Client: One lysine on the target draws my eye: it sits on an exposed helix, with acids and greasy side chains of the binder gathered around it. The target is Paired amphipathic helix protein SIN3 4-like, from the IRL clade, perhaps only one domain of it. The binder is a 75-residue minibinder. Here are the two sequences.
Target sequence: MSGSSSANNVISTDDTLVYLDEIKDAFKDEVEKFNDFIEIMRDFKERRIDVEDVASRVKELFKEHEELLMKFNNYLPDEYKISPQ
Starting binder: EEEESEEEVRRFFERLEEFMRDFLRGGSGDFEDFRRALDERFDEAFERFEDDRDFVLVILLYFAYYLKVYLRARR

Predicted complex (target, then binder):
């Protein structure tokens, strides 16, 4: 029963590679959603959307994958964290 | 071949961690200066891996992560 520590929100490259594999598995039959996720993040990097838009679109994209949605919070500023349904 | 790309991504992020440490320690610039410097480094990575959707997504996720880390450290 060791608690998970959110006190250090350190994300490693390995953590992100694991997350990628989980997303690929979740969307293996929905390749358009994987591409949509890439485009949401690309739009953010290119400043076409802001972080509020990212959170909204990702919440909808991952609505059937709540565990993946919660992991996405590791990449968002704390004030924009997404709540589960 | 995919193993080779994964190693290149890891090395890129190792250099990013050094950049991040030096930027925060140096106390240089504001958020826009940081974001511009980060954009330049990530644009280089995008050109390297642009045909690999998996690593493009990894790179984009880490871009968001480093912005979060900077905002957290700036108090």
């Amino acid at each position: 029963m060791s608690g998970s520590s959110s006190a250090n929100n350190v994300i490693s490259t390995d953590d992100t590679l694991v997350y990628l594999d989980e997303i690929k598995d979740a969307f293996k039959d929905e390749v358009e959603k994987f591409n949509d996720f890439i485009e949401i993040m690309r739009d953010f990097k290119e400043r076409r959307i802001d972080v509020e838009d990212v959170a909204s679109r990702v919440k909808e994209l991952f609505k059937e994958h709540e565990e993946l949605l919660m992991k996405f919070n590791n990449y968002l500023p704390d004030e924009y964290k997404i709540s589960p349904q | 071949e995919e193993e080779e790309s994964e190693e290149e991504v890891r090395r890129f992020f190792e250099r990013l961690e050094e950049f991040m440490r030096d930027f925060l320690r140096g106390g240089s610039g504001d958020f826009e200066d940081f974001r511009r410097a980060l954009d330049e480094r990530f644009d280089e990575a995008f050109e390297r891996f642009e045909d690999d959707r998996d690593f493009v997504l990894v790179i984009l996720l880490y871009f968001a992560y480093y912005l979060k880390v900077y905002l957290r450290a700036r108090r």
What is that lysine doing?

Consultant: It is the target's Lys45. In the starting model, the binder's Asp39 and Asp43 form salt bridges with it, while the binder's Phe46, Leu60 and Phe63 lie against it. Beyond it, the third binder helix runs over a hydrophobic groove lined by target residues such as Leu20, Phe34, Phe37 and Ile38. Structures and binding effects alike are computed here, not measured, so read every effect as a prediction.

Client: Start in that groove, then. The first trial is Leu57→Val on binder helix 3. What does the leucine touch?

Consultant: Leu57 rests against the target's Phe34, Phe37 and Ile38. The mutation brings a predicted loss, so leucine stays. Val57 still meets those three and adds Leu20, so the contact list doesn't show a gap; probably the smaller side chain simply fills the groove less well.

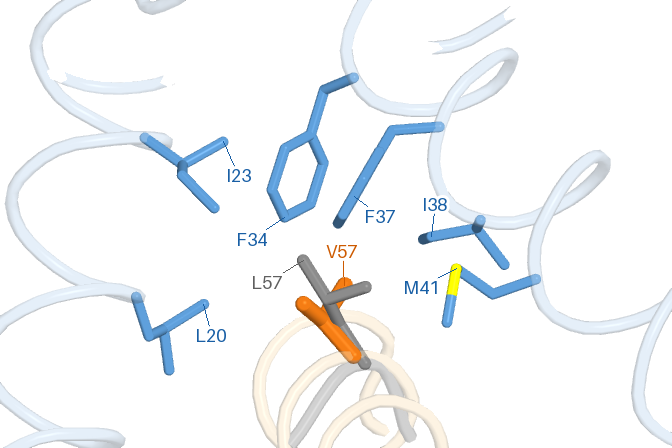
Close-up of Leu57→Val, with the old side chain gray, the new one orange, and target residues Leu20, Ile23, Phe34, Phe37, Ile38 and Met41 blue. Each close-up shows one of several predicted models, with close polar atoms joined by dashes; the text counts only contacts that most of the models share.

Client: Next, Phe42→Ser on binder helix 2. Does Phe42 matter to the target at all?

Consultant: Only marginally by contact: it grazes the target's Lys45. Yet predicted affinity decreases sharply, and the running best is unchanged. The serine version has no reliably modelled placement on the target. So slight a contact can't explain so large an effect; perhaps the binder itself needs a large hydrophobic side chain here.

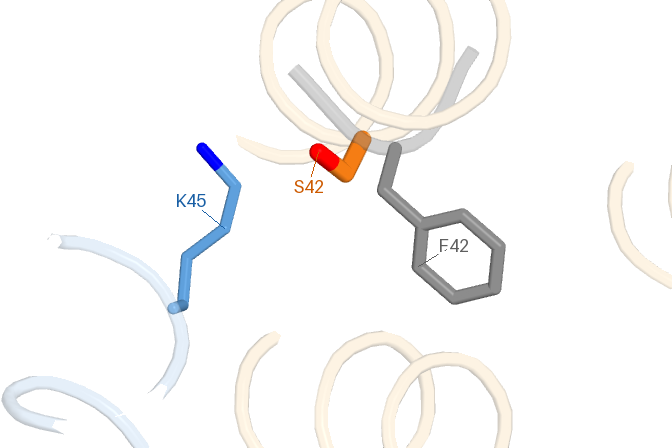
Close-up of Phe42→Ser, showing the old and new side chains and target residue Lys45.

Client: Another phenylalanine, then: Phe55→Leu, near the start of helix 3. Leucine is at least still hydrophobic.

Consultant: Phe55 makes only a light contact with the target's Leu17. Even so, the trial gives a large predicted loss, and Phe55 is kept. No dependable binding pose emerges for Leu55. The aromatic ring may matter more than hydrophobicity alone, though the target contacts don't say why.

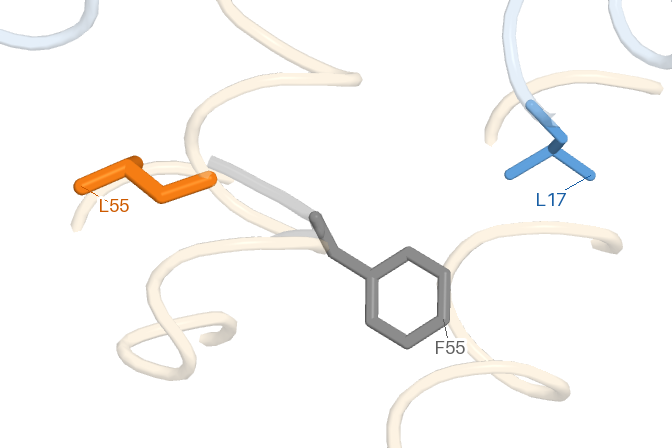
Close-up of Phe55→Leu, showing the old and new side chains and target residue Leu17.

Client: Now a double mutation, Asp39→Ser/Arg53→Pro. What do the two original residues do?

Consultant: Asp39 forms a salt bridge with the target's Lys45. Arg53 hydrogen-bonds to the target's Asn35 and lies against its Ile38. Together the changes cost a great deal of predicted affinity, so neither is carried forward. The model can't place this variant with confidence. Serine gives up the negative charge facing Lys45, and proline gives up the positive charge near Asn35, but the trial can't divide the blame.

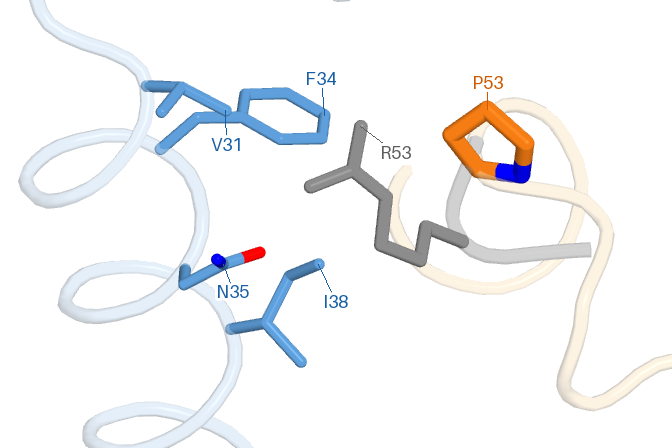
Close-up of Arg53→Pro, with the variant laid onto the earlier design's pose, and target residues Val31, Phe34, Asn35 and Ile38.

Client: Position 55 returns in Arg35→Gln/Phe55→Gln. What is Arg35's part?

Consultant: Its side chain hydrogen-bonds to the backbone of the target's Phe44 and Lys45. It also lies along the target's Arg47, despite their like charges. Phe55 touches Leu17 lightly, as before. The result is another severe predicted loss, and both original residues stay. Again there is no trustworthy pose to read. Because Phe55→Leu alone was already heavily unfavorable, losing the phenylalanine could account for much of this; the effect of Arg35→Gln remains unknown.

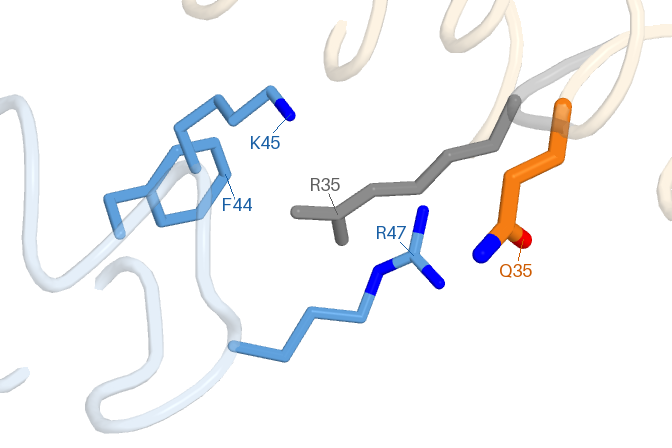
Close-up of Arg35→Gln, showing the old and new side chains and target residues Phe44, Lys45 and Arg47.

Client: Further along helix 3, Tyr65→Gly removes a whole side chain. What did it hold?

Consultant: Tyr65 hydrogen-bonds through its side chain to the backbone of the target's Ile11, and lies against Ile11 and Tyr75. Predicted affinity decreases by a large margin, and the tyrosine remains. The glycine variant isn't confidently docked in the model. With no side chain, glycine can supply neither the hydrogen bond nor the aromatic surface, which is the likely reason.

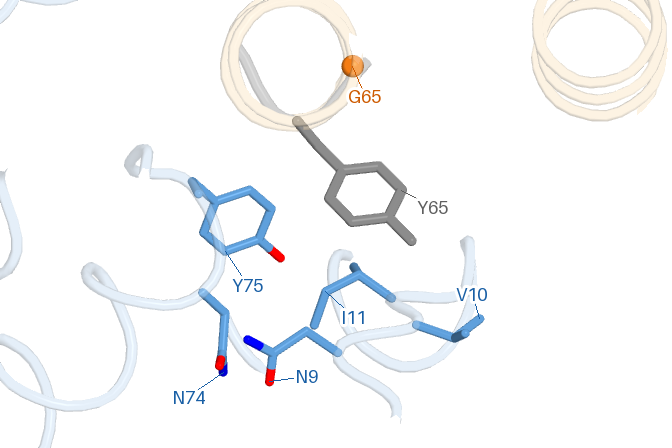
Close-up of Tyr65→Gly, with the variant laid onto the earlier design's pose, and target residues Asn9, Val10, Ile11, Asn74 and Tyr75.

Client: What about going bigger, with Leu60→Tyr?

Consultant: Leu60 sits against the target's Met41, Arg42 and Lys45. Here too the predicted loss is large, and Leu60 stays. Tyr60 keeps all three contacts and adds Ile38, while the binder's Leu57 newly reaches the target's Ile23. More contacts evidently don't mean better predicted binding; the added bulk probably fits poorly.

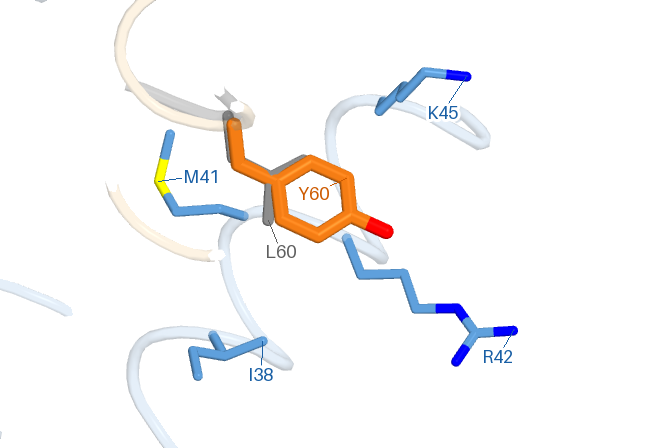
Close-up of Leu60→Tyr, showing the old and new side chains and target residues Ile38, Met41, Arg42 and Lys45.

Client: Tyr62→Arg swaps an aromatic ring for a charge. What does Tyr62 contact?

Consultant: Its side chain hydrogen-bonds to the backbone of the target's Ile11 and Thr13, and it touches Ser12, Thr13 and Thr16. The mutation gives a predicted gain, so Arg62 joins the running best. Arg62 hydrogen-bonds to the backbone of Ile11 and Ser12 and to Thr16, while the binder's Val58 now also meets Leu17. A long, polar side chain plausibly suits this polar stretch of the target.

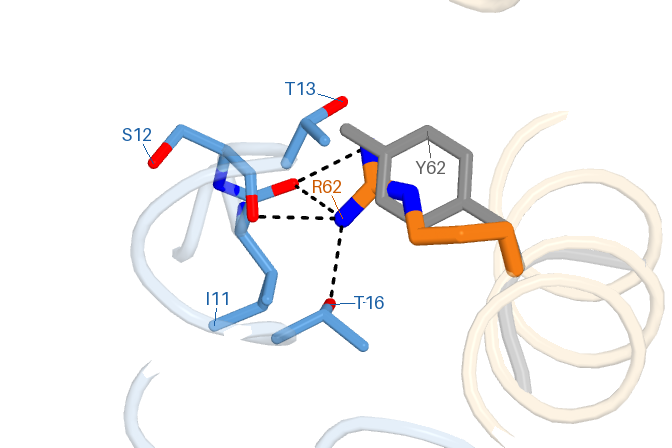
Close-up of Tyr62→Arg, showing the old and new side chains and target residues Ile11, Ser12, Thr13 and Thr16.

Client: With Arg62 in place, the next trial is Leu71→Tyr, near the end of helix 3.

Consultant: Leu71 lies against the target's Pro77. Replacing it produces a predicted loss, and the leucine is retained. Tyr71 still covers Pro77, but the binder's Lys68 loses its hydrogen bonds to the backbone of the target's Asn73 and Leu76. The larger ring may disturb that neighbor.

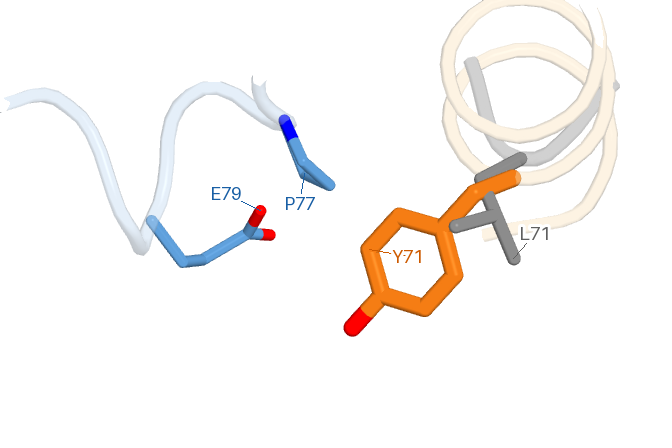
Close-up of Leu71→Tyr, showing the old and new side chains and target residues Pro77 and Glu79.

Client: And trimming instead, with Leu67→Ala?

Consultant: Leu67 sits against the target's Phe44. Predicted affinity drops steeply, leaving the running best as it was. Ala67 makes no lasting contact with the target, and Arg35 loses its hydrogen bond to the backbone of Phe44. Alanine is probably too small to cover that aromatic ring.

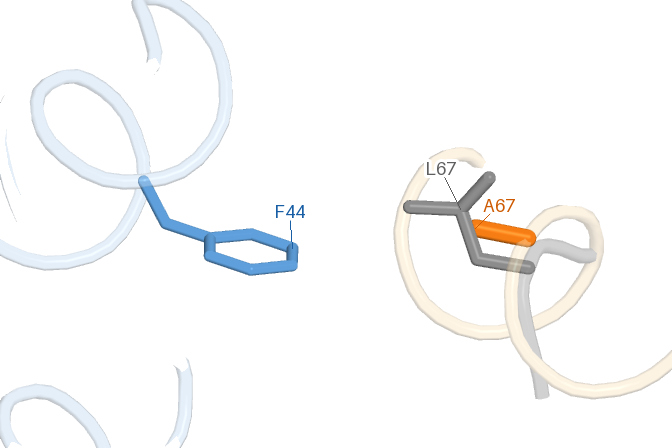
Close-up of Leu67→Ala, showing the old and new side chains and target residue Phe44.

Client: Back to the lysine that I began with: Phe46→Leu.

Consultant: Phe46 lies against the target's Lys45. With leucine there, predicted affinity increases, and Leu46 is carried forward. It keeps the Lys45 contact, and Arg35 gains a hydrogen bond to that lysine's backbone. The binder's Glu6 now touches Leu17, though it also comes near the like-charged Asp14. An aromatic ring seems unnecessary beside Lys45's side chain.

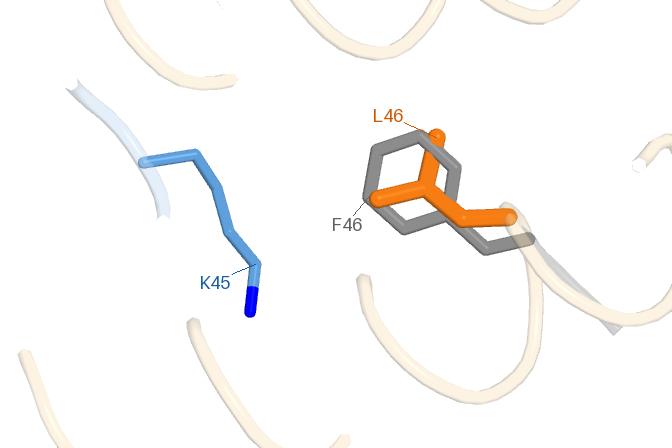
Close-up of Phe46→Leu, showing the old and new side chains and target residue Lys45.

Client: Then Gly26→Glu/Ala45→Ile, on helices 1 and 2. Do these residues face the target?

Consultant: Neither has a settled contact with it. The pair nevertheless brings a predicted gain, and both mutations enter the running best. The new residues don't touch the target either, and two contacts made by other binder residues disappear: Leu61 with Met41, and Arg72 with Asn9. The interface therefore doesn't explain the gain, and nothing shows which mutation matters.

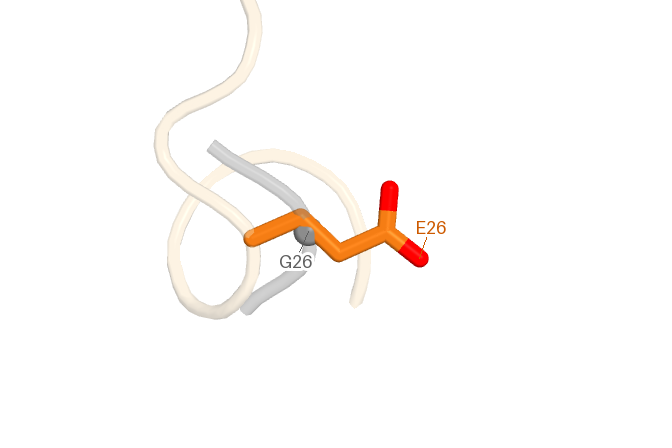
Close-up of Gly26→Glu, showing the old and new side chains, with no target residue close enough to be drawn.

Client: Tyr66→Phe removes just a hydroxyl. Does Tyr66 reach the target?

Consultant: No, it has no stable contact there. Predicted affinity is essentially unchanged, and the mutation isn't adopted. Phe66 doesn't engage the target either, which fits a position where the hydroxyl matters little to binding.

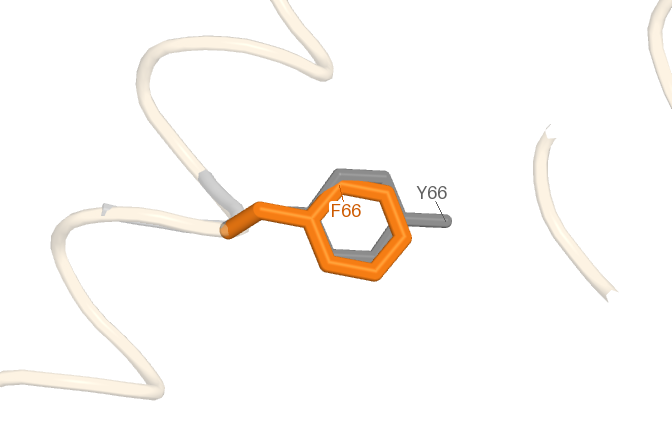
Close-up of Tyr66→Phe, showing the old and new side chains, with no target residue close enough to be drawn.

Client: Now Arg35→Lys/Arg72→Tyr. What would be given up?

Consultant: Arg35 has its hydrogen bonds to the backbone of Phe44 and Lys45 and its contact with Arg47; Arg72 has a salt bridge with the target's Asp78. The trial ends in a predicted loss, and both arginines remain. Lys35 keeps only the unfavorable closeness to Arg47. Tyr72 touches Pro77 and Asp78 and hydrogen-bonds to the backbone of Asp78, but an uncharged tyrosine can't replace the salt bridge. Either change could be responsible.

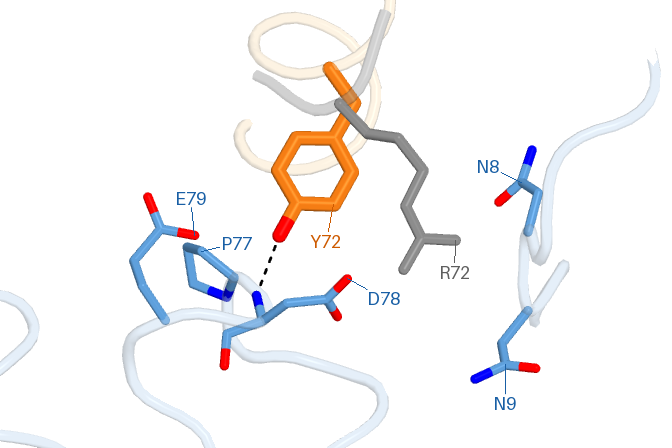
Close-up of Arg72→Tyr, showing the old and new side chains and target residues Asn8, Asn9, Pro77, Asp78 and Glu79.

Client: Val58→Ser keeps the residue small but makes it polar.

Consultant: Val58 nestles against the target's Thr16, Leu17 and Leu20. The outcome is a heavy predicted loss, so valine stays. Ser58 can't be placed reliably in the model. A polar side chain is likely a poor partner for those two leucines.

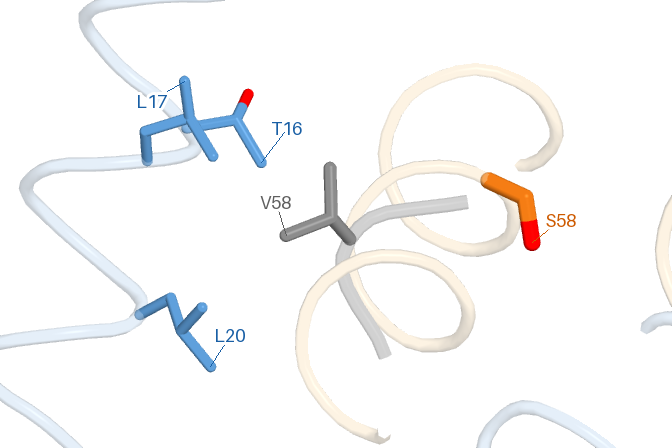
Close-up of Val58→Ser, with the variant laid onto the earlier design's pose, and target residues Thr16, Leu17 and Leu20.

Client: And Arg62→Val/Leu71→Ile, which revisits two positions?

Consultant: Arg62 holds its hydrogen bonds to the backbone of Ile11 and Ser12 and to Thr16; Leu71 covers Pro77. Predicted affinity decreases greatly, and neither mutation is kept. Val62 retains only the Thr16 contact, and Ile71 hardly meets Pro77. Valine can't form arginine's side-chain hydrogen bonds, a plausible contributor, but the two effects aren't separated.

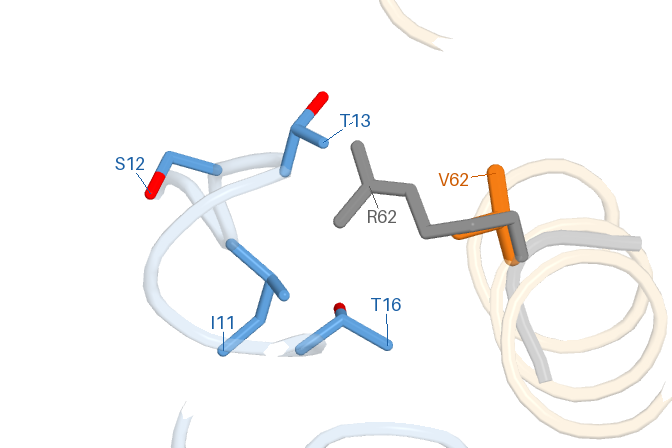
Close-up of Arg62→Val, showing the old and new side chains and target residues Ile11, Ser12, Thr13 and Thr16.

Client: Where does that leave the design?

Consultant: The overall best carries Tyr62→Arg, Phe46→Leu and Gly26→Glu/Ala45→Ile, with a large predicted gain over the start.
Final binder: EEEESEEEVRRFFERLEEFMRDFLREGSGDFEDFRRALDERFDEILERFEDDRDFVLVILLRFAYYLKVYLRARR

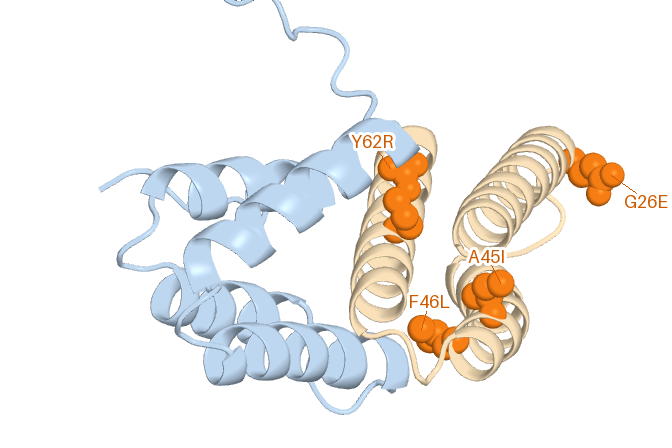
The whole final complex, with the target pale blue, the binder pale orange, and the side chains that differ from the start shown as orange spheres.

Client: So what does this target want from a binder?

Consultant: The predictions favor a third helix with well-fitted hydrophobic residues: Leu57, Val58, Leu60 and Leu67 along the groove and beside Phe44, and Leu71 over Pro77. Shrinking Leu57 or Leu67, enlarging Leu60 or Leu71, or making Val58 polar is unfavorable in the models. Near Ile11, they favor Tyr65 over glycine, and Arg62 over tyrosine; valine at 62 was tested only alongside another change.

Around Lys45, leucine is preferred to phenylalanine at 46. Acids at 39 and 43 suit the lysine's charge, though Asp43 was never varied and Asp39 only in a pair. Arg35 and Arg72 look worth keeping, with the same caution about paired changes. Finally, avoid judging by contacts alone: Phe42 and Phe55 hardly meet the target, yet replacing either is predicted to be costly.